# Side-chain substitutions in a nanobody against an anti-sigma factor antagonist

The site on this anti-sigma factor antagonist from Nocardioidaceae posed a mixed chemical problem. Its helices, strands and loops placed arginines and polar groups beside tryptophans and small hydrophobic residues, so a binder had to accommodate charge, hydrogen bonding and nonpolar surface together. All structures and outcomes here were computed, not measured by experiment.

Target sequence, possibly one domain of the protein: MSLPHISRSEHGDTIVLRPVGEFDLSNLDLLRSTFLEAATPETSRIVIDLSGTTFVDSMAIGTMLGVARRANGWGGWVRLVGPRPNVRRVLHLTGLDKVFAMYDTVDQAVMHVQT

Starting nanobody (VHH): QVQLVESGGGLVQPGGSLRLSCAASGSDFKVLLMGWYRQAPGKQRELVAHITSGGGTNYADSVKGRFTISRDNAKNTVYLQMNSLKPEDTAVYYCNEYHVVSGSRTGGQTIVALSWGQGTQVTVSS

Co-folded model of the target and the binder:
Amino acid sequence: MSLPHISRSEHGDTIVLRPVGEFDLSNLDLLRSTFLEAATPETSRIVIDLSGTTFVDSMAIGTMLGVARRANGWGGWVRLVGPRPNVRRVLHLTGLDKVFAMYDTVDQAVMHVQT
Amino acid sequence: QVQLVESGGGLVQPGGSLRLSCAASGSDFKVLLMGWYRQAPGKQRELVAHITSGGGTNYADSVKGRFTISRDNAKNTVYLQMNSLKPEDTAVYYCNEYHVVSGSRTGGQTIVALSWGQGTQVTVSS
């Protein structure tokens, strides 16, 4: 089992964050330092690629909502890519499946093109 | 989580005025998108006004020119100034925080409520 990590990349004016592994209270500082700091007035368009994320708890979900509030406040957005069934279930149970637009690929999320 | 508490409701005669307040806590207020809705007995909750973090406003047609939404970021408070009140304005008024879902599956925008207050009653009666 690899250690949880988050990669960050840019796709035009969009920041792509890819959390890999399990995220909960034990690594919340990593999640917060990467996610909330990515949402600035200058970088308010954010894709969170969940395709490598195997588990999230309520604290991780709360961090994602916080990022969305900040981005939305500056006219940006947060979009999700590839949540696995267990993560998708958590998003549904919390009602956040209505808050986040979800996509199959990063390219689709960046271009906001639905197929 | 954002918590919202409305105040300022009451009984007023037609043509009168009231100012509603909504105190917000639990998040960075200056980035929040805020609104007022109302619900009369037996009716669905309906939009009254929205205000963006930058102060842009939008109103329901039925209240334009009579109601003004505003915000005070220093006090973490949203206001609804209601003038020229009519009996049909009688309702429970709710403050909310909303979110704009950009890039939905059809490319349009959807507005969803993230938080609601408990409501404050406004009654316009002679």
């Amino acid at each position: 089992m690899s250690l949880p990590h988050i990669s960050r990349s840019e796709h035009g004016d969009t920041i792509v964050l890819r959390p890999v592994g399990e995220f909960d209270l034990s690594n919340l500082d990593l999640l917060r330092s990467t996610f909330l700091e990515a949402a600035t007035p200058e970088t308010s368009r954010i894709v969170i690629d969940l395709s490598g994320t195997t588990f999230v708890d309520s604290m991780a979900i709360g961090t994602m909502l916080g990022v969305a509030r900040r981005a939305n406040g500056w006219g940006g957005w947060v979009r999700l890519v590839g949540p696995r069934p267990n993560v998708r279930r958590v998003l549904h149970l919390t009602g956040l499946d209505k808050v986040f637009a979800m996509y199959d690929t990063v390219d689709q999320a960046v271009m906001h093109v639905q197929t | 989580q954002v918590q919202l508490v409305e105040s300022g409701g009451g009984l007023v005669q037609p043509g009168g005025s009231l100012r509603l307040s909504c105190a917000a806590s639990g998040s960075d207020f200056k980035v929040l998108l805020m609104g007022w809705y109302r619900q009369a007995p037996g009716k669905q909750r309906e939009l009254v006004a929205h205000i963006t973090s930058g102060g842009g406003t939008n109103y329901a047609d039925s209240v334009k020119g009579r109601f003004t939404i505003s915000r005070d970021n220093a006090k973490n408070t949203v206001y609804l100034q209601m003038n020229s009140l009519k009996p049909e304005d009688t309702a429970v008024y709710y403050c909310n925080e909303y979110h704009v879902v950009s890039g939905s599956r059809t490319g349009g925008q959807t507005i969803v409520a993230l938080s609601w207050g408990q409501g404050t009653q406004v009654t316009v009666s002679s």

Numbering runs sequentially along each chain and follows no antibody scheme. The nanobody began with most of its contacts in CDR3, supported by CDR1 and CDR2. Every substitution was made in the binder, on the best design so far, and judged against that design.

## 1. L33F

Here's the deal with L33F: it was predicted to bind the target far worse. The CDR1 leucine had only grazed target N72, and with phenylalanine the complex could not be modeled reliably. There may have been too little room for a rigid ring. The starting design stayed in place.

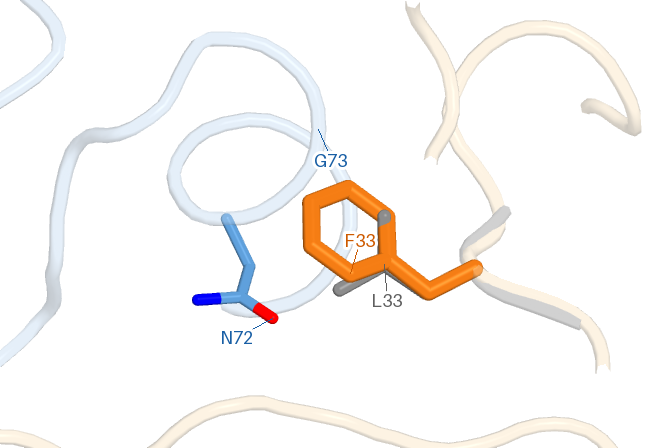
L33F laid onto the earlier pose near target N72 and G73, with the old side chain gray, the new one orange and target residues blue. Dashes in these pictures mark polar contacts in a single prediction; the text goes by what most predictions agree on, which may be fewer bonds.

## 2. V31F + G103Q

In the computational screen, V31F + G103Q was predicted to strengthen binding. In CDR1, phenylalanine lay against target R70 and W74 as valine had, plausibly offering them a broader face. In CDR3, glutamine gave up glycine's backbone hydrogen bond to target Y103 and only brushed target R79, A101 and Y103.

Next door, binder S104 gained hydrogen bonds to target Y103 and the backbone of target Q108. Binder E97 lost its packing on target R69, and binder H99 its hydrogen bond to target N72. Neither substitution could be credited alone, and both were carried forward.

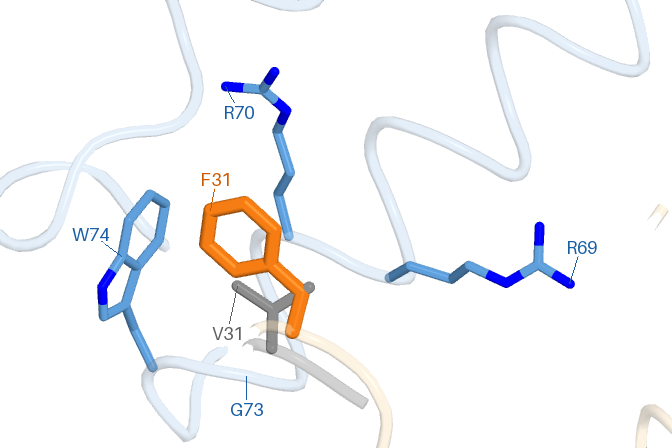
V31F with target R69, R70, G73 and W74.

## 3. E97P

With E97P, the binder was expected to bind much less avidly. The glutamate at the start of CDR3 had formed a salt bridge with target R69, and the variant had no trustworthy pose. Proline removes both the charge and a backbone NH, so either loss could have mattered. E97 was kept.

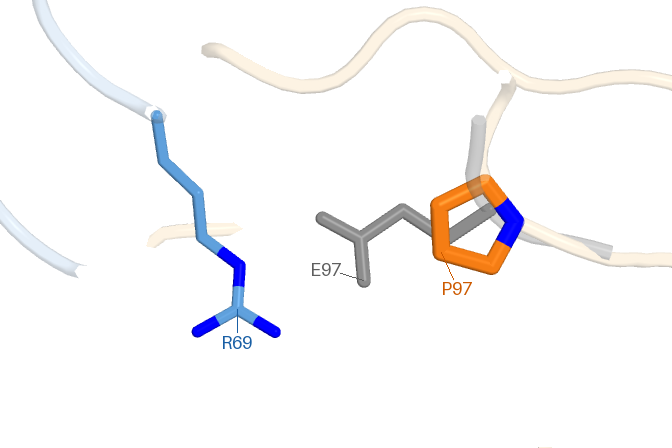
E97P laid onto the earlier pose beside target R69.

## 4. S102Y

The modeled complex suggested that S102Y tightened binding. This CDR3 serine had rested on target W77 and bonded to target R79 through both backbone and side chain. Tyrosine kept the backbone bond and the W77 contact and extended onto target G76, while binder H99 recovered its hydrogen bond to target N72.

Glycine leaves a flat patch that a ring can cover, which probably outweighed the lost side-chain bond. Y102 joined the best design so far.

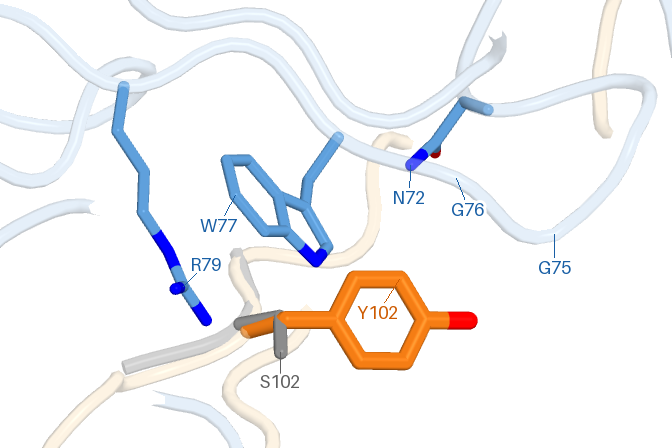
S102Y with target N72, G75, G76, W77 and R79.

## 5. T106S

The T106S variant came out as a weaker binder in the prediction. The CDR3 threonine had just reached target V113, whereas serine made no lasting contact, and binder S104 lost its hydrogen bond to the backbone of target Q108. Threonine's branching may have helped shape the loop for its neighbor, and it was retained.

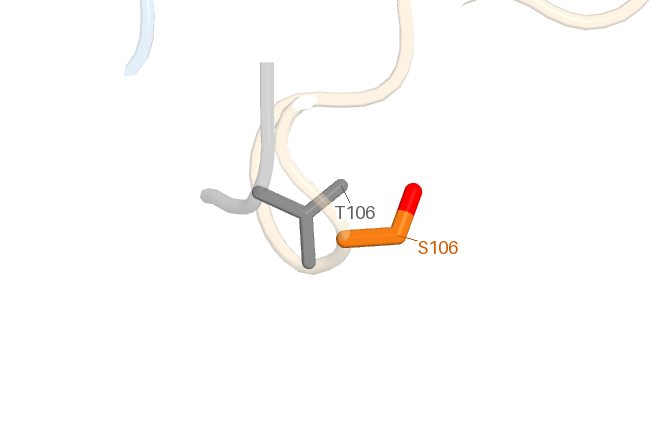
T106S, with no target residue near enough to be drawn.

## 6. L114P

L114P was predicted to weaken binding sharply. The leucine, late in CDR3, had made a hydrophobic contact with target V99, and no dependable pose emerged with proline. A shorter nonpolar reach or a distorted backbone could each explain that. L114 stayed.

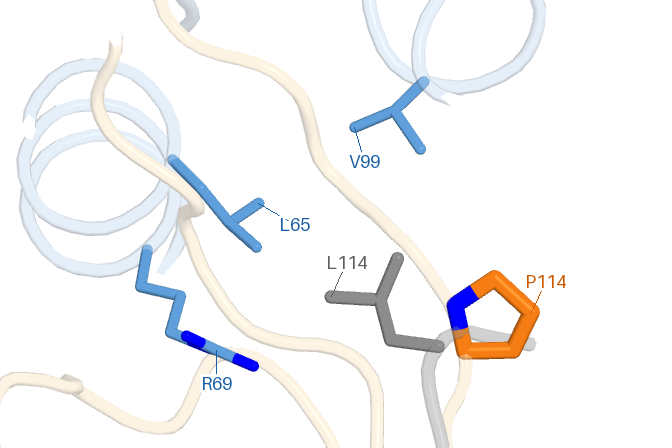
L114P laid onto the earlier pose near target L65, R69 and V99.

## 7. H99N

With H99N, the model pointed to much less avid binding. This CDR3 histidine had nestled against target A68, N72 and V99 while hydrogen bonding to N72, and the variant could not be placed with confidence. Asparagine can also hydrogen bond, so the ring's shape and surface were probably part of what mattered. Histidine was kept.

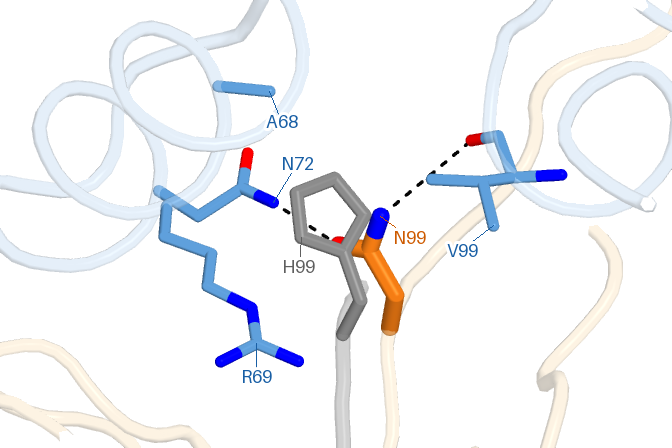
H99N with target A68, R69, N72 and V99.

## 8. E97D

Modeling suggested that E97D loosened binding greatly. Aspartate still formed the salt bridge with target R69, but binder Y102 came off target G76 and binder L114 off target V99. With one methylene fewer, reaching the arginine may have pulled CDR3 out of position. The charge alone was apparently not enough, and glutamate remained.

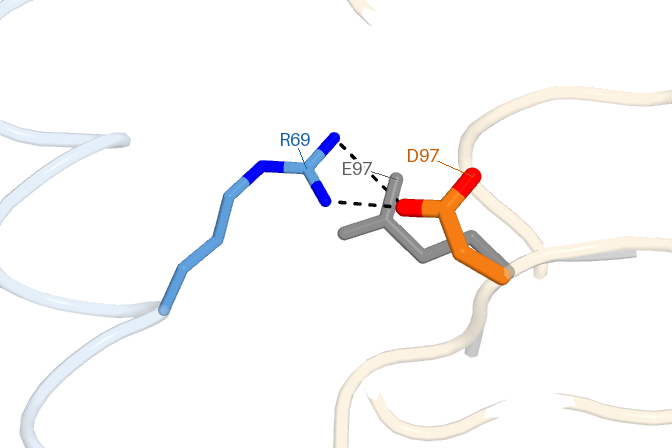
E97D beside target R69.

## 9. G107Y

As for G107Y, its predicted binding was far worse. The CDR3 glycine had lightly touched target V113, and tyrosine instead leaned on T115, the last residue of the target sequence. That new contact does not explain the drop, though the loop may have needed glycine's backbone freedom. The variant was dropped.

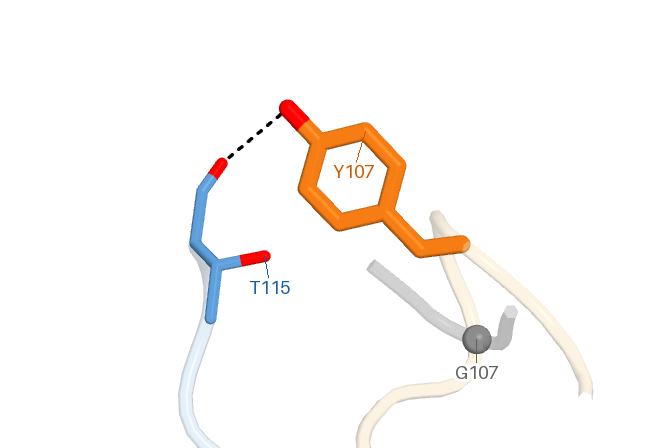
G107Y near target T115, with the old binder laid onto the new pose.

## 10. F31L

The screen predicted that F31L would weaken binding. Leucine still met target R70 and W74 and added G73. Binder E97 and L114 gained packing on target R69, while binder L32 lost it.

More contacts did not make a better design. This single substitution suggested that a flat aromatic face suited the arginine and tryptophan better than a branched aliphatic chain, so F31 stayed.

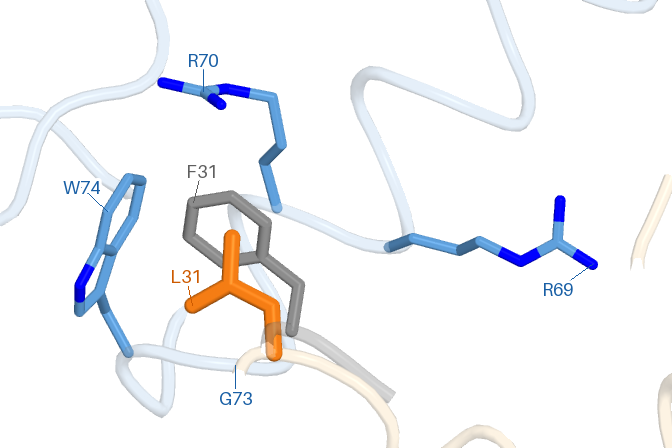
F31L with target R69, R70, G73 and W74.

## 11. F31P + G107I

With F31P + G107I, the binder was expected to hold the target far less avidly. The ring over target R70 and W74 was gone, as was the glycine near target V113, and no credible pose remained. Both substitutions restrict the backbone, but their effects could not be separated. Neither was kept.

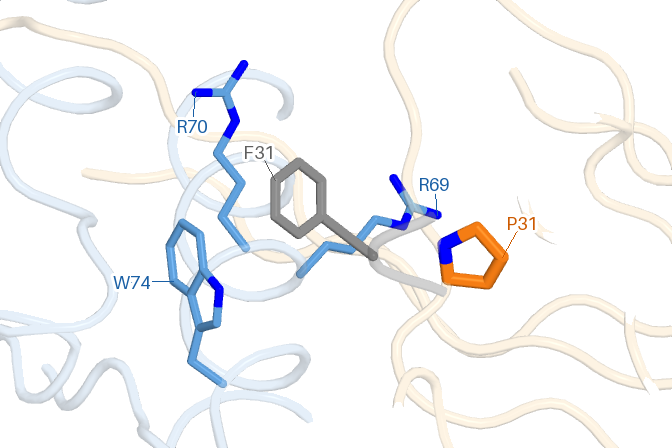
F31P laid onto the earlier pose near target R69, R70 and W74.

## 12. S53E

The modeled complex indicated much looser binding for S53E. The CDR2 serine had hydrogen bonded to the backbone of target G73, and the variant's pose was unreliable. Glutamate is longer and normally cannot donate a side-chain hydrogen bond, which probably made it a poor fit so close to the target backbone. S53 was retained.

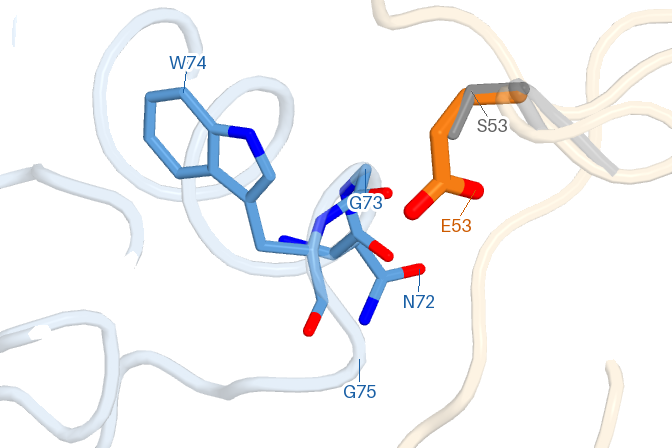
S53E laid onto the earlier pose near target N72, G73, W74 and G75.

## 13. E97A + Y102S

Here's how E97A + Y102S went: it was predicted to bind far worse. It removed the acid paired with target R69 and the ring covering target G76 and W77, leaving no convincing pose. Earlier designs had bound in the model with serine at 102, which cast suspicion on the alanine, although E97A was never tried alone. Both were discarded.

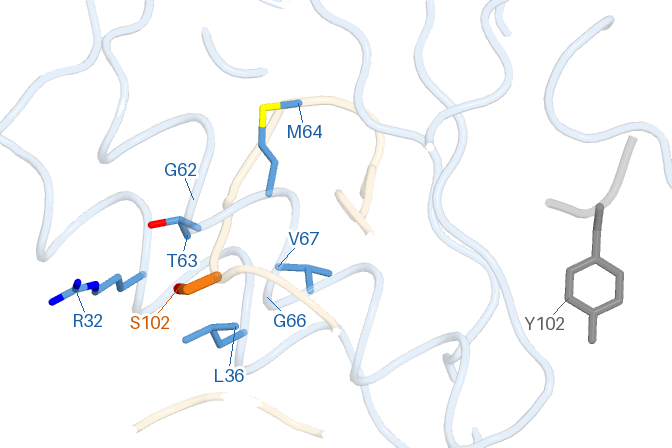
Y102S laid onto the earlier pose, with target R32, L36, G62, T63, M64, G66 and V67 drawn.

## 14. L33S

L33S was predicted to leave binding roughly unchanged. Leucine by then sat against target N72, and serine made no persistent contact. Binder S53 and H99 lost their hydrogen bonds to target G73 and N72, and binder L114 left target V99.

In exchange, binder S27 bonded to target R69, and binder Q103 to target R79 and Y103. These shifts may have canceled out, and the position seemed to accept a smaller residue more readily than a ring. With no clear gain, leucine stayed.

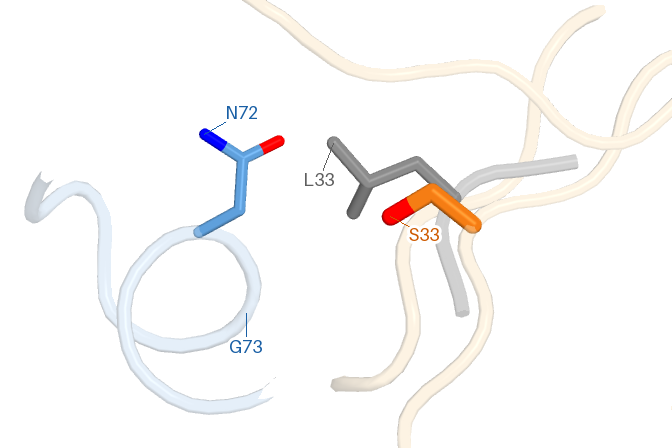
L33S with target N72 and G73.

## 15. R105I

With R105I, the binder was expected to bind more avidly. The CDR3 arginine had lain against target M111. Isoleucine packed on target Y103 and made a backbone-to-backbone hydrogen bond with M111.

A β-branched hydrophobic residue favors an extended backbone, which may have set up that bond while giving the tyrosine a nonpolar partner. I105 was carried forward.

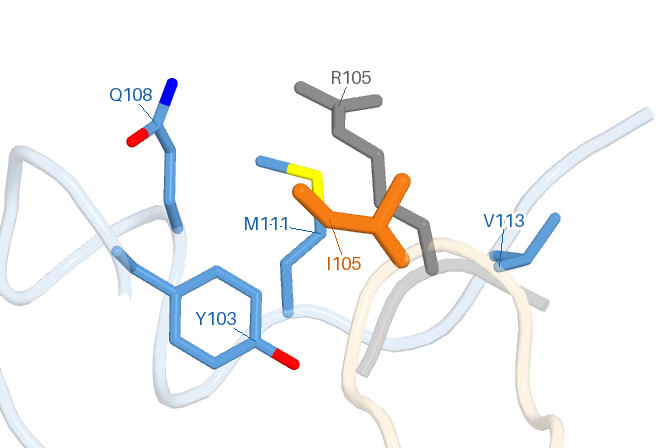
R105I with target Y103, Q108, M111 and V113.

## 16. G107W

The model suggested that G107W loosened binding. Glycine had skimmed target V113, and tryptophan, for all its area, only skimmed target V113, Q114 and T115. Tyrosine had been costlier in an earlier design, so size alone was an unlikely explanation. A preference for a flexible backbone fitted both results, and glycine was kept.

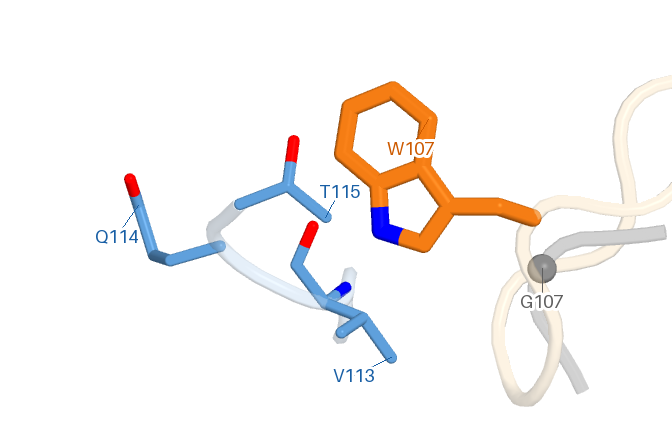
G107W with target V113, Q114 and T115.

## 17. Q103G + I105R

Restoring two starting residues with Q103G + I105R gave worse predicted binding. Binder Q103 had by then formed a backbone hydrogen bond to target R79 and another hydrogen bond to target Y103, whereas glycine made only glancing contact with them. Arginine lost isoleucine's hold on target Y103 and M111 and found no stable partner.

This agreed with the result for R105I alone, but left glutamine's own share unknown. Q103 and I105 remained.

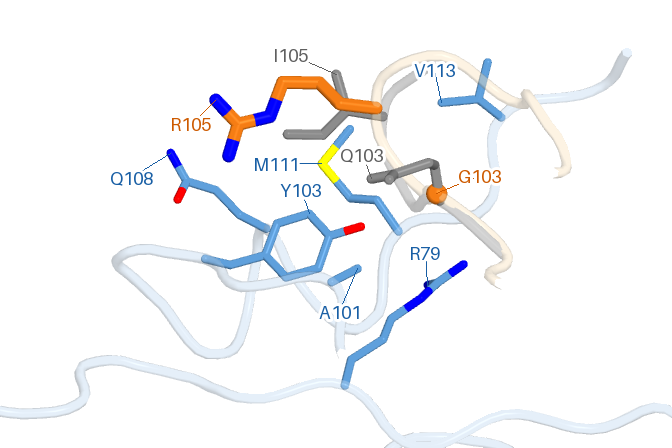
Q103G and I105R with target R79, A101, Y103, Q108, M111 and V113.

## 18. L32Y + L114A

In the screen, L32Y + L114A was predicted to weaken binding severely. Binder L32 in CDR1 had pressed against target R69, and binder L114 against target V99, and the variant gave no reliable complex. Crowding by tyrosine, a gap left by alanine, or both could have been responsible. The two leucines were kept.

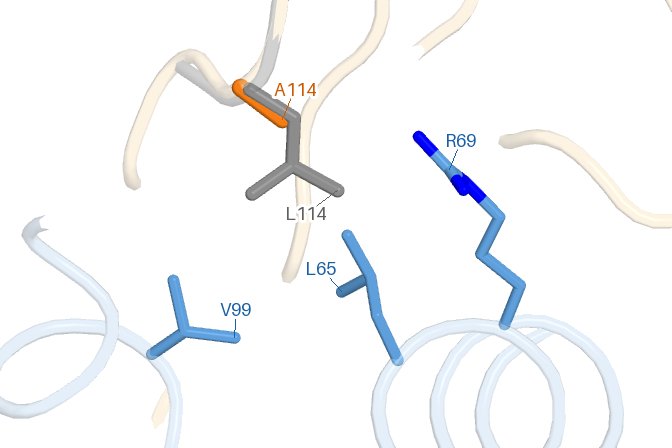
L114A laid onto the earlier pose near target L65, R69 and V99.

## The resulting design and what the target wants

The best design overall was V31F + S102Y + G103Q + R105I. It was predicted to bind far better than the starting nanobody, with a confidently modeled interface.

Final sequence: QVQLVESGGGLVQPGGSLRLSCAASGSDFKFLLMGWYRQAPGKQRELVAHITSGGGTNYADSVKGRFTISRDNAKNTVYLQMNSLKPEDTAVYYCNEYHVVYQSITGGQTIVALSWGQGTQVTVSS

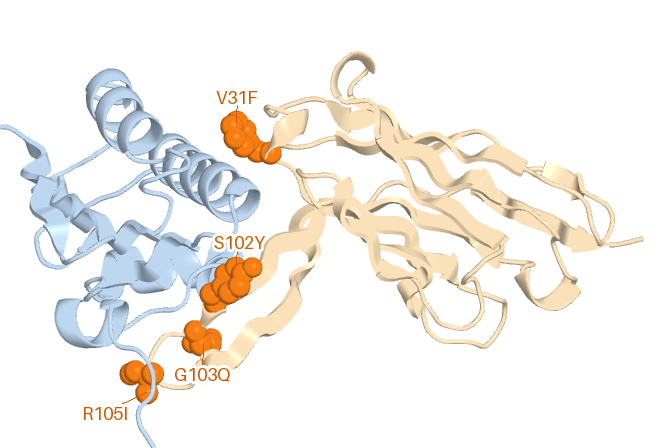
The whole final complex, with the target pale blue, the binder pale orange and side chains that differ from the start as orange spheres.

Along the target helix carrying R69 and N72, the predictions favored keeping a closely fitted core. Binder E97 supplied an acid long enough to reach target R69, and binder H99 a hydrogen-bonding ring among target A68, N72 and V99. A small hydroxyl at binder 53 met the backbone of target G73. Binder L32 covered target R69, while binder V101 and L114 gave target V99 nonpolar company.

Beside that core, they favored aromatic faces at binder 31, over target R70 and W74, and at binder 102, over target G76 and W77. Farther along CDR3, binder Y102, Q103, S104 and I105 laid down hydrogen bonds, many involving backbone, to target R79, Y103, Q108 and M111. A branched hydrophobic side chain was preferred at binder 105, followed by threonine at 106 and glycine at 107.

The predictions argued against proline at binder 97 or 114, shorter side chains at 97 or 99, glutamate at 53, and aromatic rings at 33 or 107. Added bulk paid off in the model where it lay on a matching target surface and left the polar core intact.